# A helical minibinder against a lipoyl-binding domain

The starting design was a three-helix minibinder of 93 residues, resting its first two helices against a lipoyl-binding domain-containing protein from Alphaproteobacteria.

Target: MSVAPDNVIIGIDATCASVNAYDLVVTDIMVSVGDTVEAEQILMILEYNKVVTEVTAPAPGTVVEILCQLRDEVQVGERLINIRPY

Starting design: DFVGPVLHAGAKHRRRAGEFIRLAEAGRATPEQRTENVRLNARFLRLVATKRETLEALRAAGADPEIVEATSRILAEQRRSGEDFARFLARLQ

Predicted complex (target, then binder):
């Protein structure tokens, strides 16, 4: 697989078993802008009603943007991280 | 229930924006509060845009036209409110 073009971005959105959940809390952010990541690497932890969701990278790449902060309350489908795949 | 999360986001935005505007008008807003509101308002506007896209997909999938239209008006109002607040925040620099 060749490296994706420079302007391709993969967006990583908040998920939860409850598809319309709101007030998912960002409890941990494990990466910074500029970090390289691998497929399935855990990037962030969300918590909703004491249930933990691990937000993972779908492909290897570089973190280009983090759109939330610790303790933010986010909704399912809200964009959290953008990565540029390799 | 797609409408519930939309209404929830709007209520939070209205409360946060209203509180900050009152502080700013009283001369009591701090730079840190302004910066936080800029960040949170940008998130709100992005969420509204995402919800508008999802609403159009729901309409195409056969959702009740009356509910789609009513929700569309709510999202349009939320967008205007967020844009107005962004302009307010920009003037405070």
């Amino acid at each position: 697989m060749s490296v994706a073009p420079d302007n391709v971005i993969i967006g990583i959105d908040a998920t939860c078993a409850s598809v319309n959940a709101y007030d998912l809390v960002v409890t941990d952010i494990m990466v910074s802008v500029g970090d390289t990541v691998e497929a399935e690497q855990i990037l962030m932890i969300l918590e909703y009603n004491k249930v933990v969701t691990e937000v993972t990278a779908p492909a290897p790449g570089t973190v280009v943007e983090i759109l939330c902060q610790l303790r933010d309350e986010v909704q399912v489908g809200e964009r959290l991280i953008n990565i540029r795949p390799y | 229930d797609f409408v519930g999360p939309v209404l929830h986001a709007g209520a939070k935005h209205r409360r946060r924006a209203g509180e900050f505007i009152r502080l700013a008008e009283a001369g009591r807003a701090t730079p840190e509060q302004r910066t936080e509101n800029v960040r949170l308002n940008a998130r709100f506007l992005r969420l509204v845009a995402t919800k508008r896209e999802t609403l159009e997909a729901l309409r195409a999938a056969g959702a009740d036209p009356e509910i789609v239209e009513a929700t569309s008006r709510i999202l349009a109002e939320q967008r205007r409110s967020g844009e107005d607040f962004a302009r307010f925040l920009a003037r405070l620099q």

On the binder's first helix, Pro5 and His8 lay against target Tyr22, His8 hydrogen-bonded to Asp23, and Lys12 formed salt bridges with Asp23 and Glu73. On the second, Arg39 paired with target Asp72, and Arg43 with Asp72 and Glu78. Binder Arg46 rested on target Leu67, and Leu47 on Gln75 and Glu78. Target Gln75 also made hydrogen bonds to Lys51 and the Pro5 backbone.

All structures and outcomes here were computer predictions, not measurements. Every replacement was made in the binder, and each mutant was compared with the working design, the best up to that point.

## Phenylalanine 2 to asparagine, proline 5 to phenylalanine, histidine 8 to arginine, arginine 46 to aspartate

This mutant was predicted to be severely damaging, and the model could not place it reliably. Phe2 had made no lasting contact, but the other replacements disturbed both binding helices, at target Tyr22, Asp23 and Leu67. Aspartate also brought negative charge toward an acidic surface, though no single replacement could be blamed.

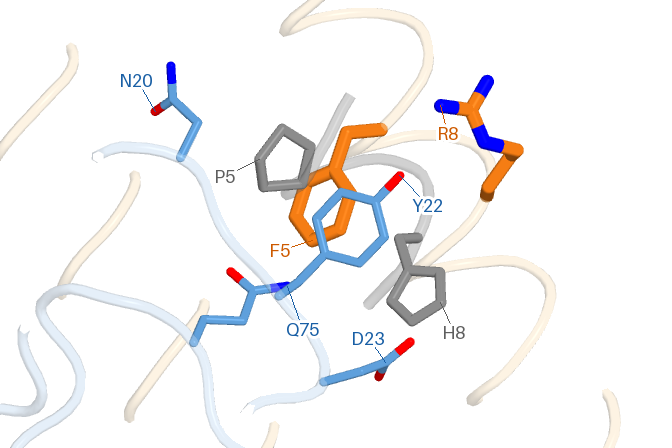
Proline 5 to phenylalanine and histidine 8 to arginine, overlaid on the earlier pose near target Tyr22, Asp23 and Gln75, with old side chains gray, new ones orange and target residues blue. Throughout, dashed lines are the polar contacts of just the one model drawn; the text follows the consensus of the predictions, so the two can differ.

## Glutamine 33 to threonine

The modelled interface improved, and this became the working design. Neither residue at this second-helix position held on to the target, while Pro5 and Lys51 lost their hydrogen bonds to target Gln75. The contacts did not explain the gain.

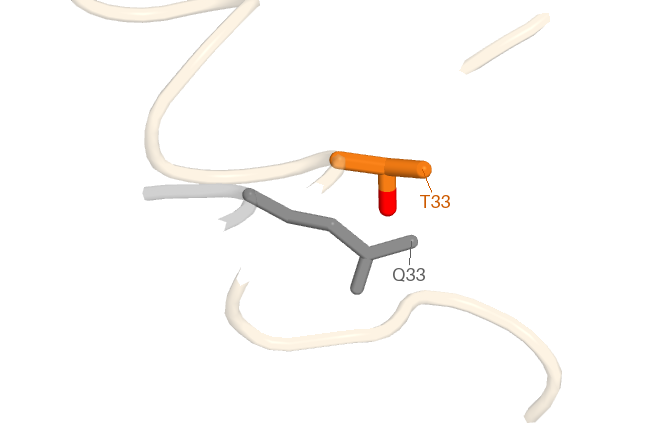
Glutamine 33 to threonine, with no target residue close enough to draw.

## Proline 5 to isoleucine, valine 38 to isoleucine, lysine 51 to glutamine, aspartate 84 to glutamate

Together these were computed to be favorable, and all were carried forward. Ile5 kept the packing on target Tyr22 and added Val76, as suits a branched hydrophobic side chain. Position 51 gave up a faint touch on Val76, while 38 and 84, in the second and third helices, had no steady contact. Better packing at 5 was a plausible cause, but was not isolated.

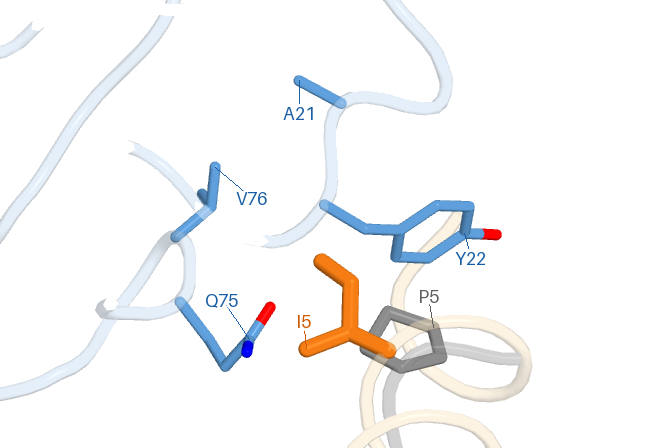
Proline 5 to isoleucine, beside target Tyr22, Gln75 and Val76.

## Glycine 4 to proline, isoleucine 5 to arginine, glutamate 36 to aspartate, threonine 50 to arginine

The modelled interface deteriorated sharply. Pro4 leaned on target Tyr22, which glycine had only grazed, and position 36 made no steady contact. Arg5 still lay on Tyr22 and Val76, but put a charge on that greasy patch. In the second helix, Thr50 had just brushed target Gly77; Arg50 paired with Asp13 but crowded the positive Arg79. Either new arginine may have been costly.

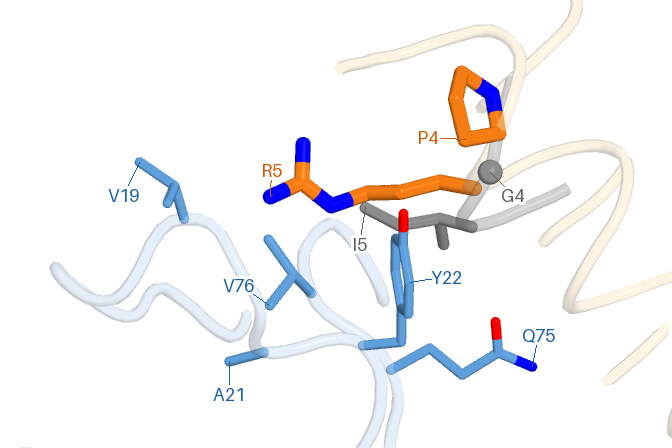
Isoleucine 5 to arginine and glycine 4 to proline, near target Tyr22 and Val76.

## Aspartate 1 to glutamate, alanine 9 to valine, arginine 39 to glutamate, leucine 47 to phenylalanine

These were computed to be highly unfavorable, leaving no trustworthy pose. Asp1, at the binder's tip, and Ala9 had only skimmed target Asn20 and Gln75, respectively. Glu39 reversed the charge facing target Asp72, a likely source of repulsion, and Phe47 may have been too bulky for leucine's place on Gln75 and Glu78.

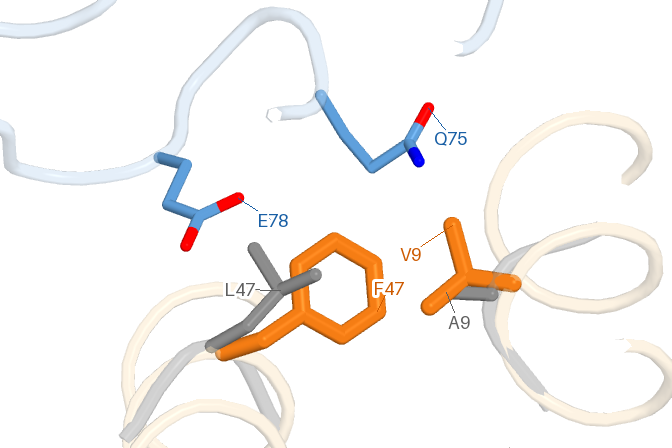
Leucine 47 to phenylalanine and alanine 9 to valine, overlaid on the earlier pose by target Gln75 and Glu78.

## Isoleucine 5 to leucine, lysine 12 to arginine, leucine 40 to asparagine, threonine 50 to lysine

The combination was predicted to be damaging. Leu5 stayed on target Tyr22 but exchanged Val76 for Gln75. Arg12 kept the salt bridge to Asp23 and lost the one to Glu73, hydrogen-bonding to the target backbone instead. Asn40 dropped a slight contact with Asp72, and binder His8 stopped packing on Asp23. Lys50 reached target Asp13 and the Gly77 backbone, but these gains apparently did not offset the losses.

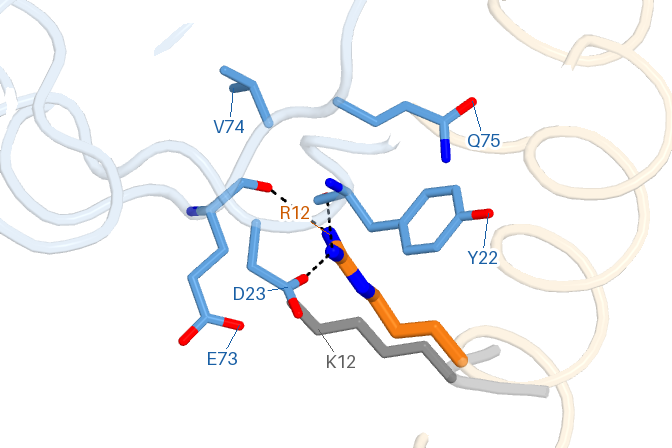
Lysine 12 to arginine, near target Tyr22, Asp23 and Glu73.

## Arginine 39 to proline

On its own, this replacement was predicted to be severely damaging, with no dependable placement of the binder. Arginine had packed on target Gln69 and paired with Asp72. Proline offered neither reach nor a hydrogen-bond donor, and may also have distorted the second helix.

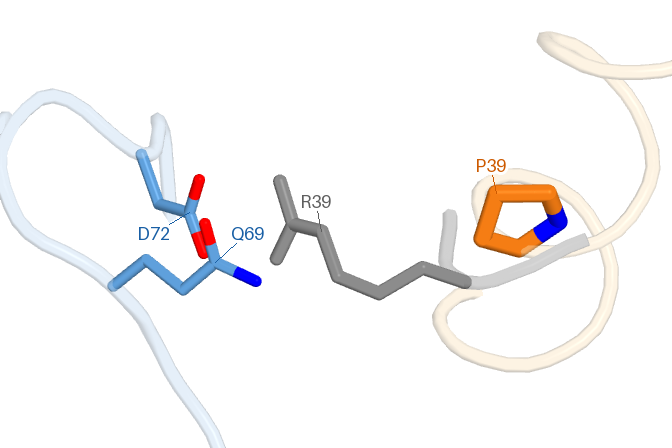
Arginine 39 to proline, with target Gln69 and Asp72.

## Isoleucine 74 to threonine

This was predicted to be tolerated, with no real change, so Ile74 stayed. The position lay in the third helix, without steady target contact before or after.

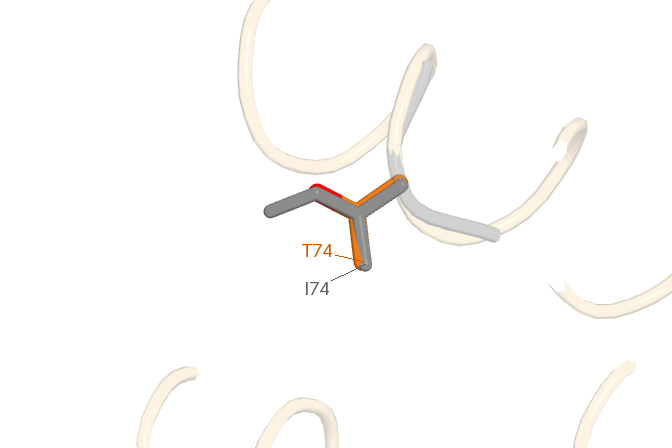
Isoleucine 74 to threonine, with no target residue within drawing range.

## Arginine 43 to phenylalanine

The modelled interface deteriorated drastically, and the pose became uncertain. Arg43 had bridged target Asp72 and Glu78 and hydrogen-bonded to the Glu73 backbone. An uncharged ring could do none of this, suggesting that this acidic site needed a positive hydrogen-bond donor.

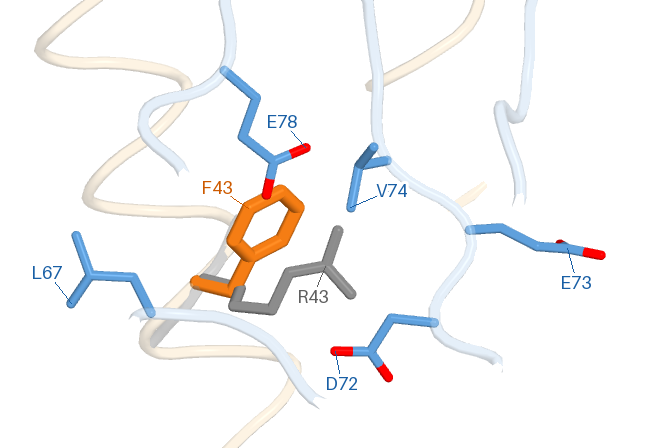
Arginine 43 to phenylalanine, overlaid on the earlier pose among target Asp72, Glu73 and Glu78.

## Isoleucine 5 to arginine, threonine 33 to serine, threonine 54 to alanine, glycine 82 to alanine

This mutant was computed to be unfavorable. Only position 5 had steady target contacts, and arginine again lay on Tyr22 and Val76. A poor match between its charge and that patch was a reasonable inference, though the other replacements could have acted indirectly.

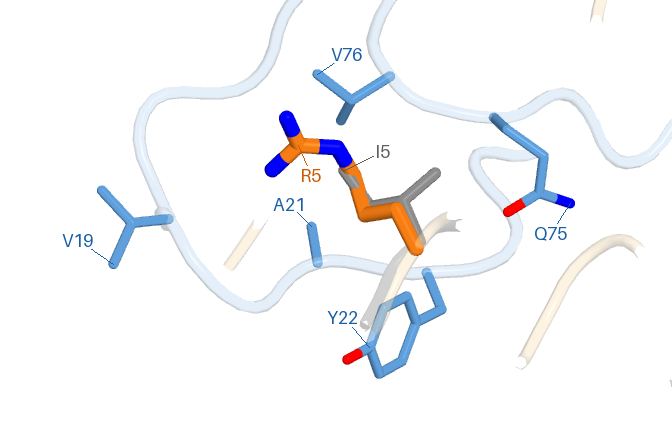
Isoleucine 5 to arginine, against target Tyr22 and Val76.

## Glycine 4 to methionine, isoleucine 5 to leucine, arginine 39 to tyrosine, threonine 50 to histidine

The set was predicted to be tolerated but brought no gain, and was not kept. Met4, like glycine, scarcely met target Tyr22. Leu5 covered Tyr22 and Val76, and it joined binder His8 and Ala9 in new contacts with Gln75. Tyr39 retained Gln69 and traded the Asp72 salt bridge for a hydrogen bond, so charge there seemed dispensable in this company. His50 hydrogen-bonded to target Asp13 and rested on Arg79, while binder Lys12 lost its bridge to Glu73. Gains and losses may have cancelled.

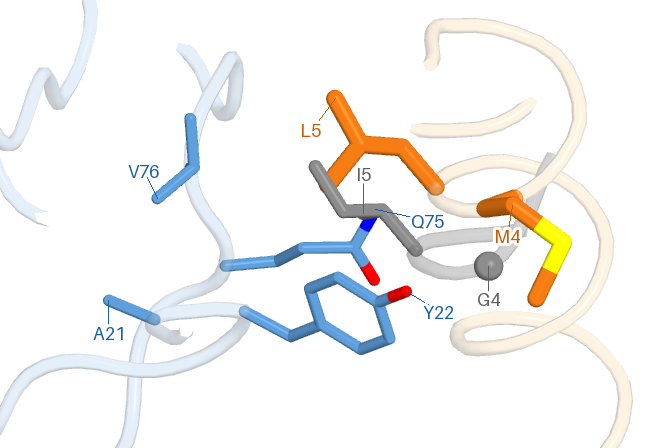
Isoleucine 5 to leucine and glycine 4 to methionine, near target Tyr22, Gln75 and Val76.

## Threonine 54 to glutamate

The modelled interface was essentially unchanged, and Thr54 remained. Neither side chain engaged the target from this part of the second helix, which may be why the added charge mattered little.

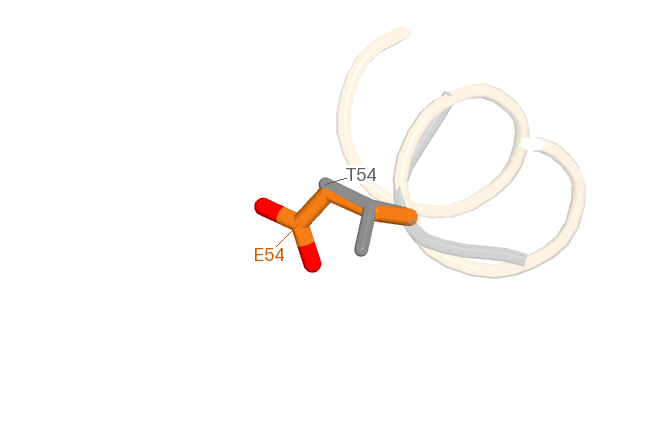
Threonine 54 to glutamate, with no target residue near enough to show.

## Lysine 12 to serine, arginine 39 to glutamine, arginine 43 to methionine, arginine 46 to serine

These were computed to be strongly unfavorable, and no convincing pose emerged. They stripped away the positive partners of target Asp23, Glu73, Asp72 and Glu78, and shortened the side chain over Leu67. Lost charge complementarity was the likely explanation.

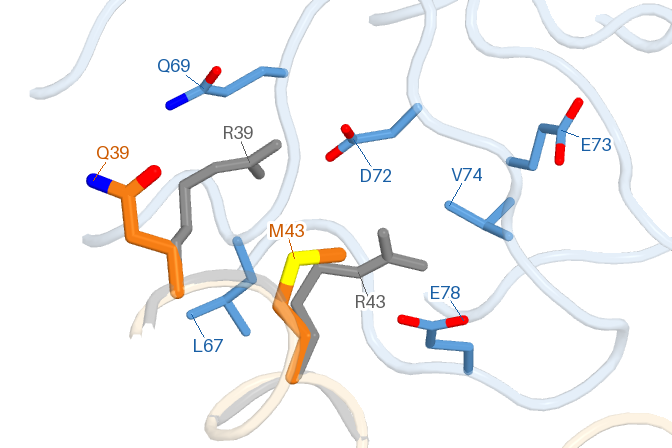
Arginine 43 to methionine and arginine 39 to glutamine, overlaid on the earlier pose near target Gln69, Asp72 and Glu78.

## Arginine 39 to methionine, arginine 43 to tyrosine, arginine 46 to valine, leucine 47 to lysine

Here the modelled interface deteriorated greatly, leaving the binder's position unresolved. The second helix lost its salt bridges to target Asp72 and Glu78, and the side chains packing on Leu67 and Gln75 changed too. Lysine at 47, where leucine had met Glu78, did not rescue the set.

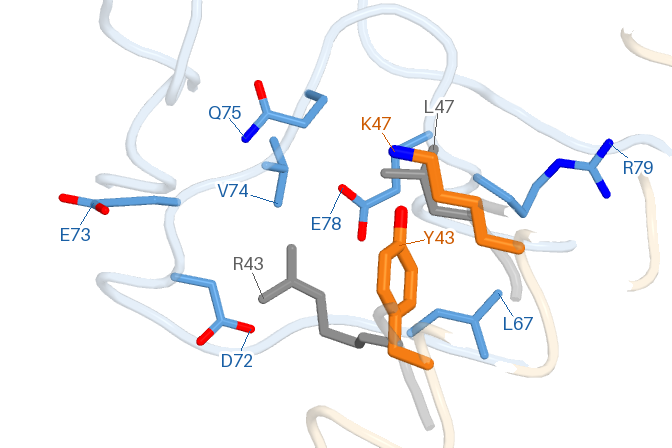
Arginine 43 to tyrosine and leucine 47 to lysine, overlaid on the earlier pose near target Asp72, Gln75 and Glu78.

## Glutamate 25 to arginine, alanine 42 to arginine, threonine 50 to glutamine, glutamate 66 to alanine

This mutant was predicted to be advantageous and became the working design. Where threonine had hardly reached target Gly77, Gln50 hydrogen-bonded to the backbone of Gly77 and Arg79 and packed on Glu78 and Arg79. A neutral amide could plausibly fit this loop without repelling Arg79. The other replacements, one in each helix, made no steady contact but left the binder more positive toward an acidic target, so the credit could not be assigned.

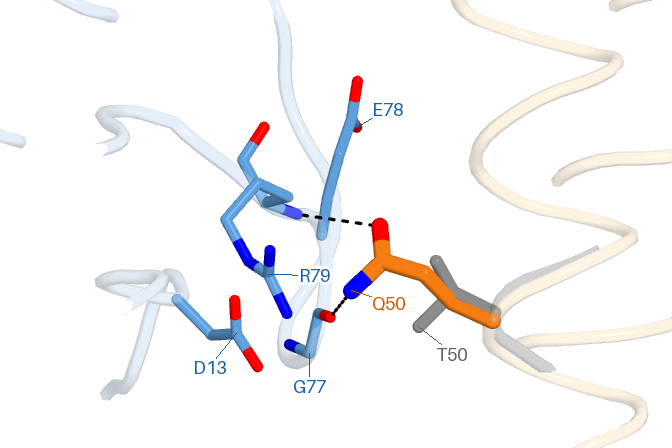
Threonine 50 to glutamine, beside target Gly77, Glu78 and Arg79.

## Alanine 9 to glutamine

Glutamine was predicted to be tolerated, without benefit, and was not adopted. It lost alanine's marginal touch on target Gln75, while binder Ile5 gained packing there. This first-helix position appeared peripheral.

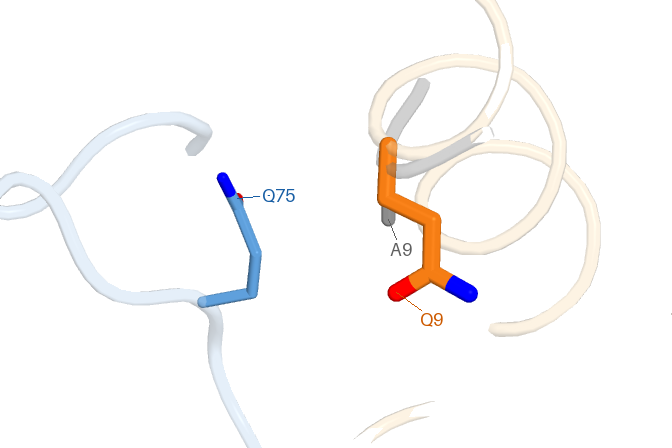
Alanine 9 to glutamine, near target Gln75.

## Lysine 12 to phenylalanine, arginine 39 to valine, arginine 46 to glutamine, leucine 47 to aspartate

These were predicted to be very damaging, and the model found no credible pose. Phe12 and Val39 could not pair with target Asp23, Glu73 or Asp72, and Gln46 altered the side chain on Leu67. Asp47 put an acid where leucine had met Glu78, probably adding repulsion.

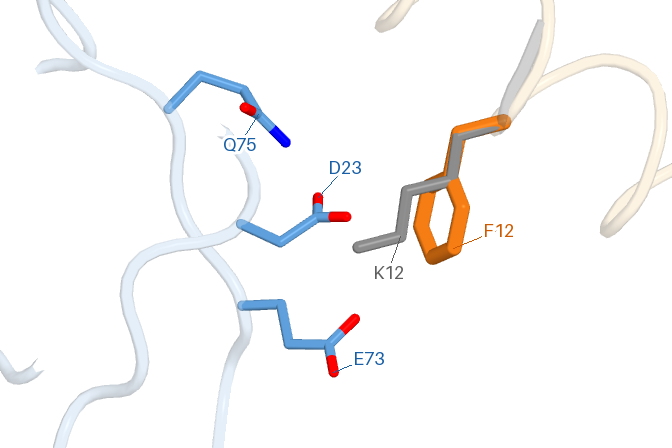
Lysine 12 to phenylalanine, overlaid on the earlier pose by target Asp23 and Glu73.

## The final design and what the target wanted

The best design added Ile5, Arg25, Thr33, Ile38, Arg42, Gln50, Gln51, Ala66 and Glu84 to the starting scaffold. Its modelled interface was confident and greatly improved over the start, although binder Glu36 sat near the like-charged target Asp72.

Final design: DFVGIVLHAGAKHRRRAGEFIRLARAGRATPETRTENIRLNRRFLRLVAQQRETLEALRAAGADPAIVEATSRILAEQRRSGEEFARFLARLQ

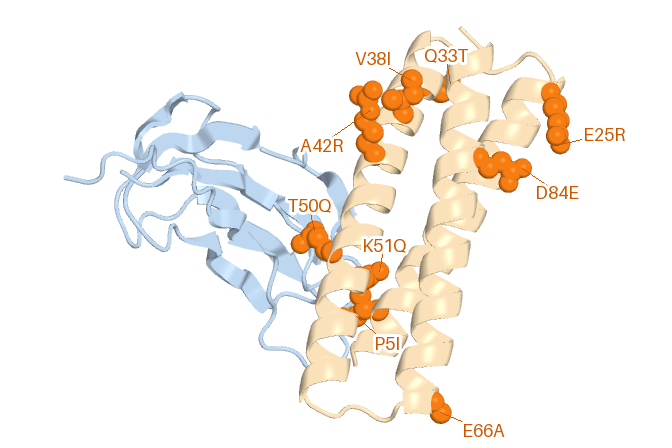
The final complex, target pale blue and binder pale orange, with side chains that differ from the start as orange spheres.

The predictions favored positive side chains facing the target's acids: binder Arg43 between Asp72 and Glu78, and Lys12 at Asp23 and Glu73. Position 39 seemed to need a long side chain able to bond to Asp72, either arginine or, in one combination, tyrosine.

Around these, the favored design had hydrophobic Ile5 on target Tyr22 and Val76, and neutral, polar Gln50 on the backbone of Gly77 and Arg79. It retained His8 at Tyr22 and Asp23, Arg46 on Leu67, and Leu47 on Gln75 and Glu78. None of these positions was tested alone.

The clearest things to avoid were proline at 39 and phenylalanine at 43. On the weaker evidence of combined replacements, the predictions also disfavored acids at 39, 46 or 47, arginine at 5, and a positive charge at 50 near target Arg79.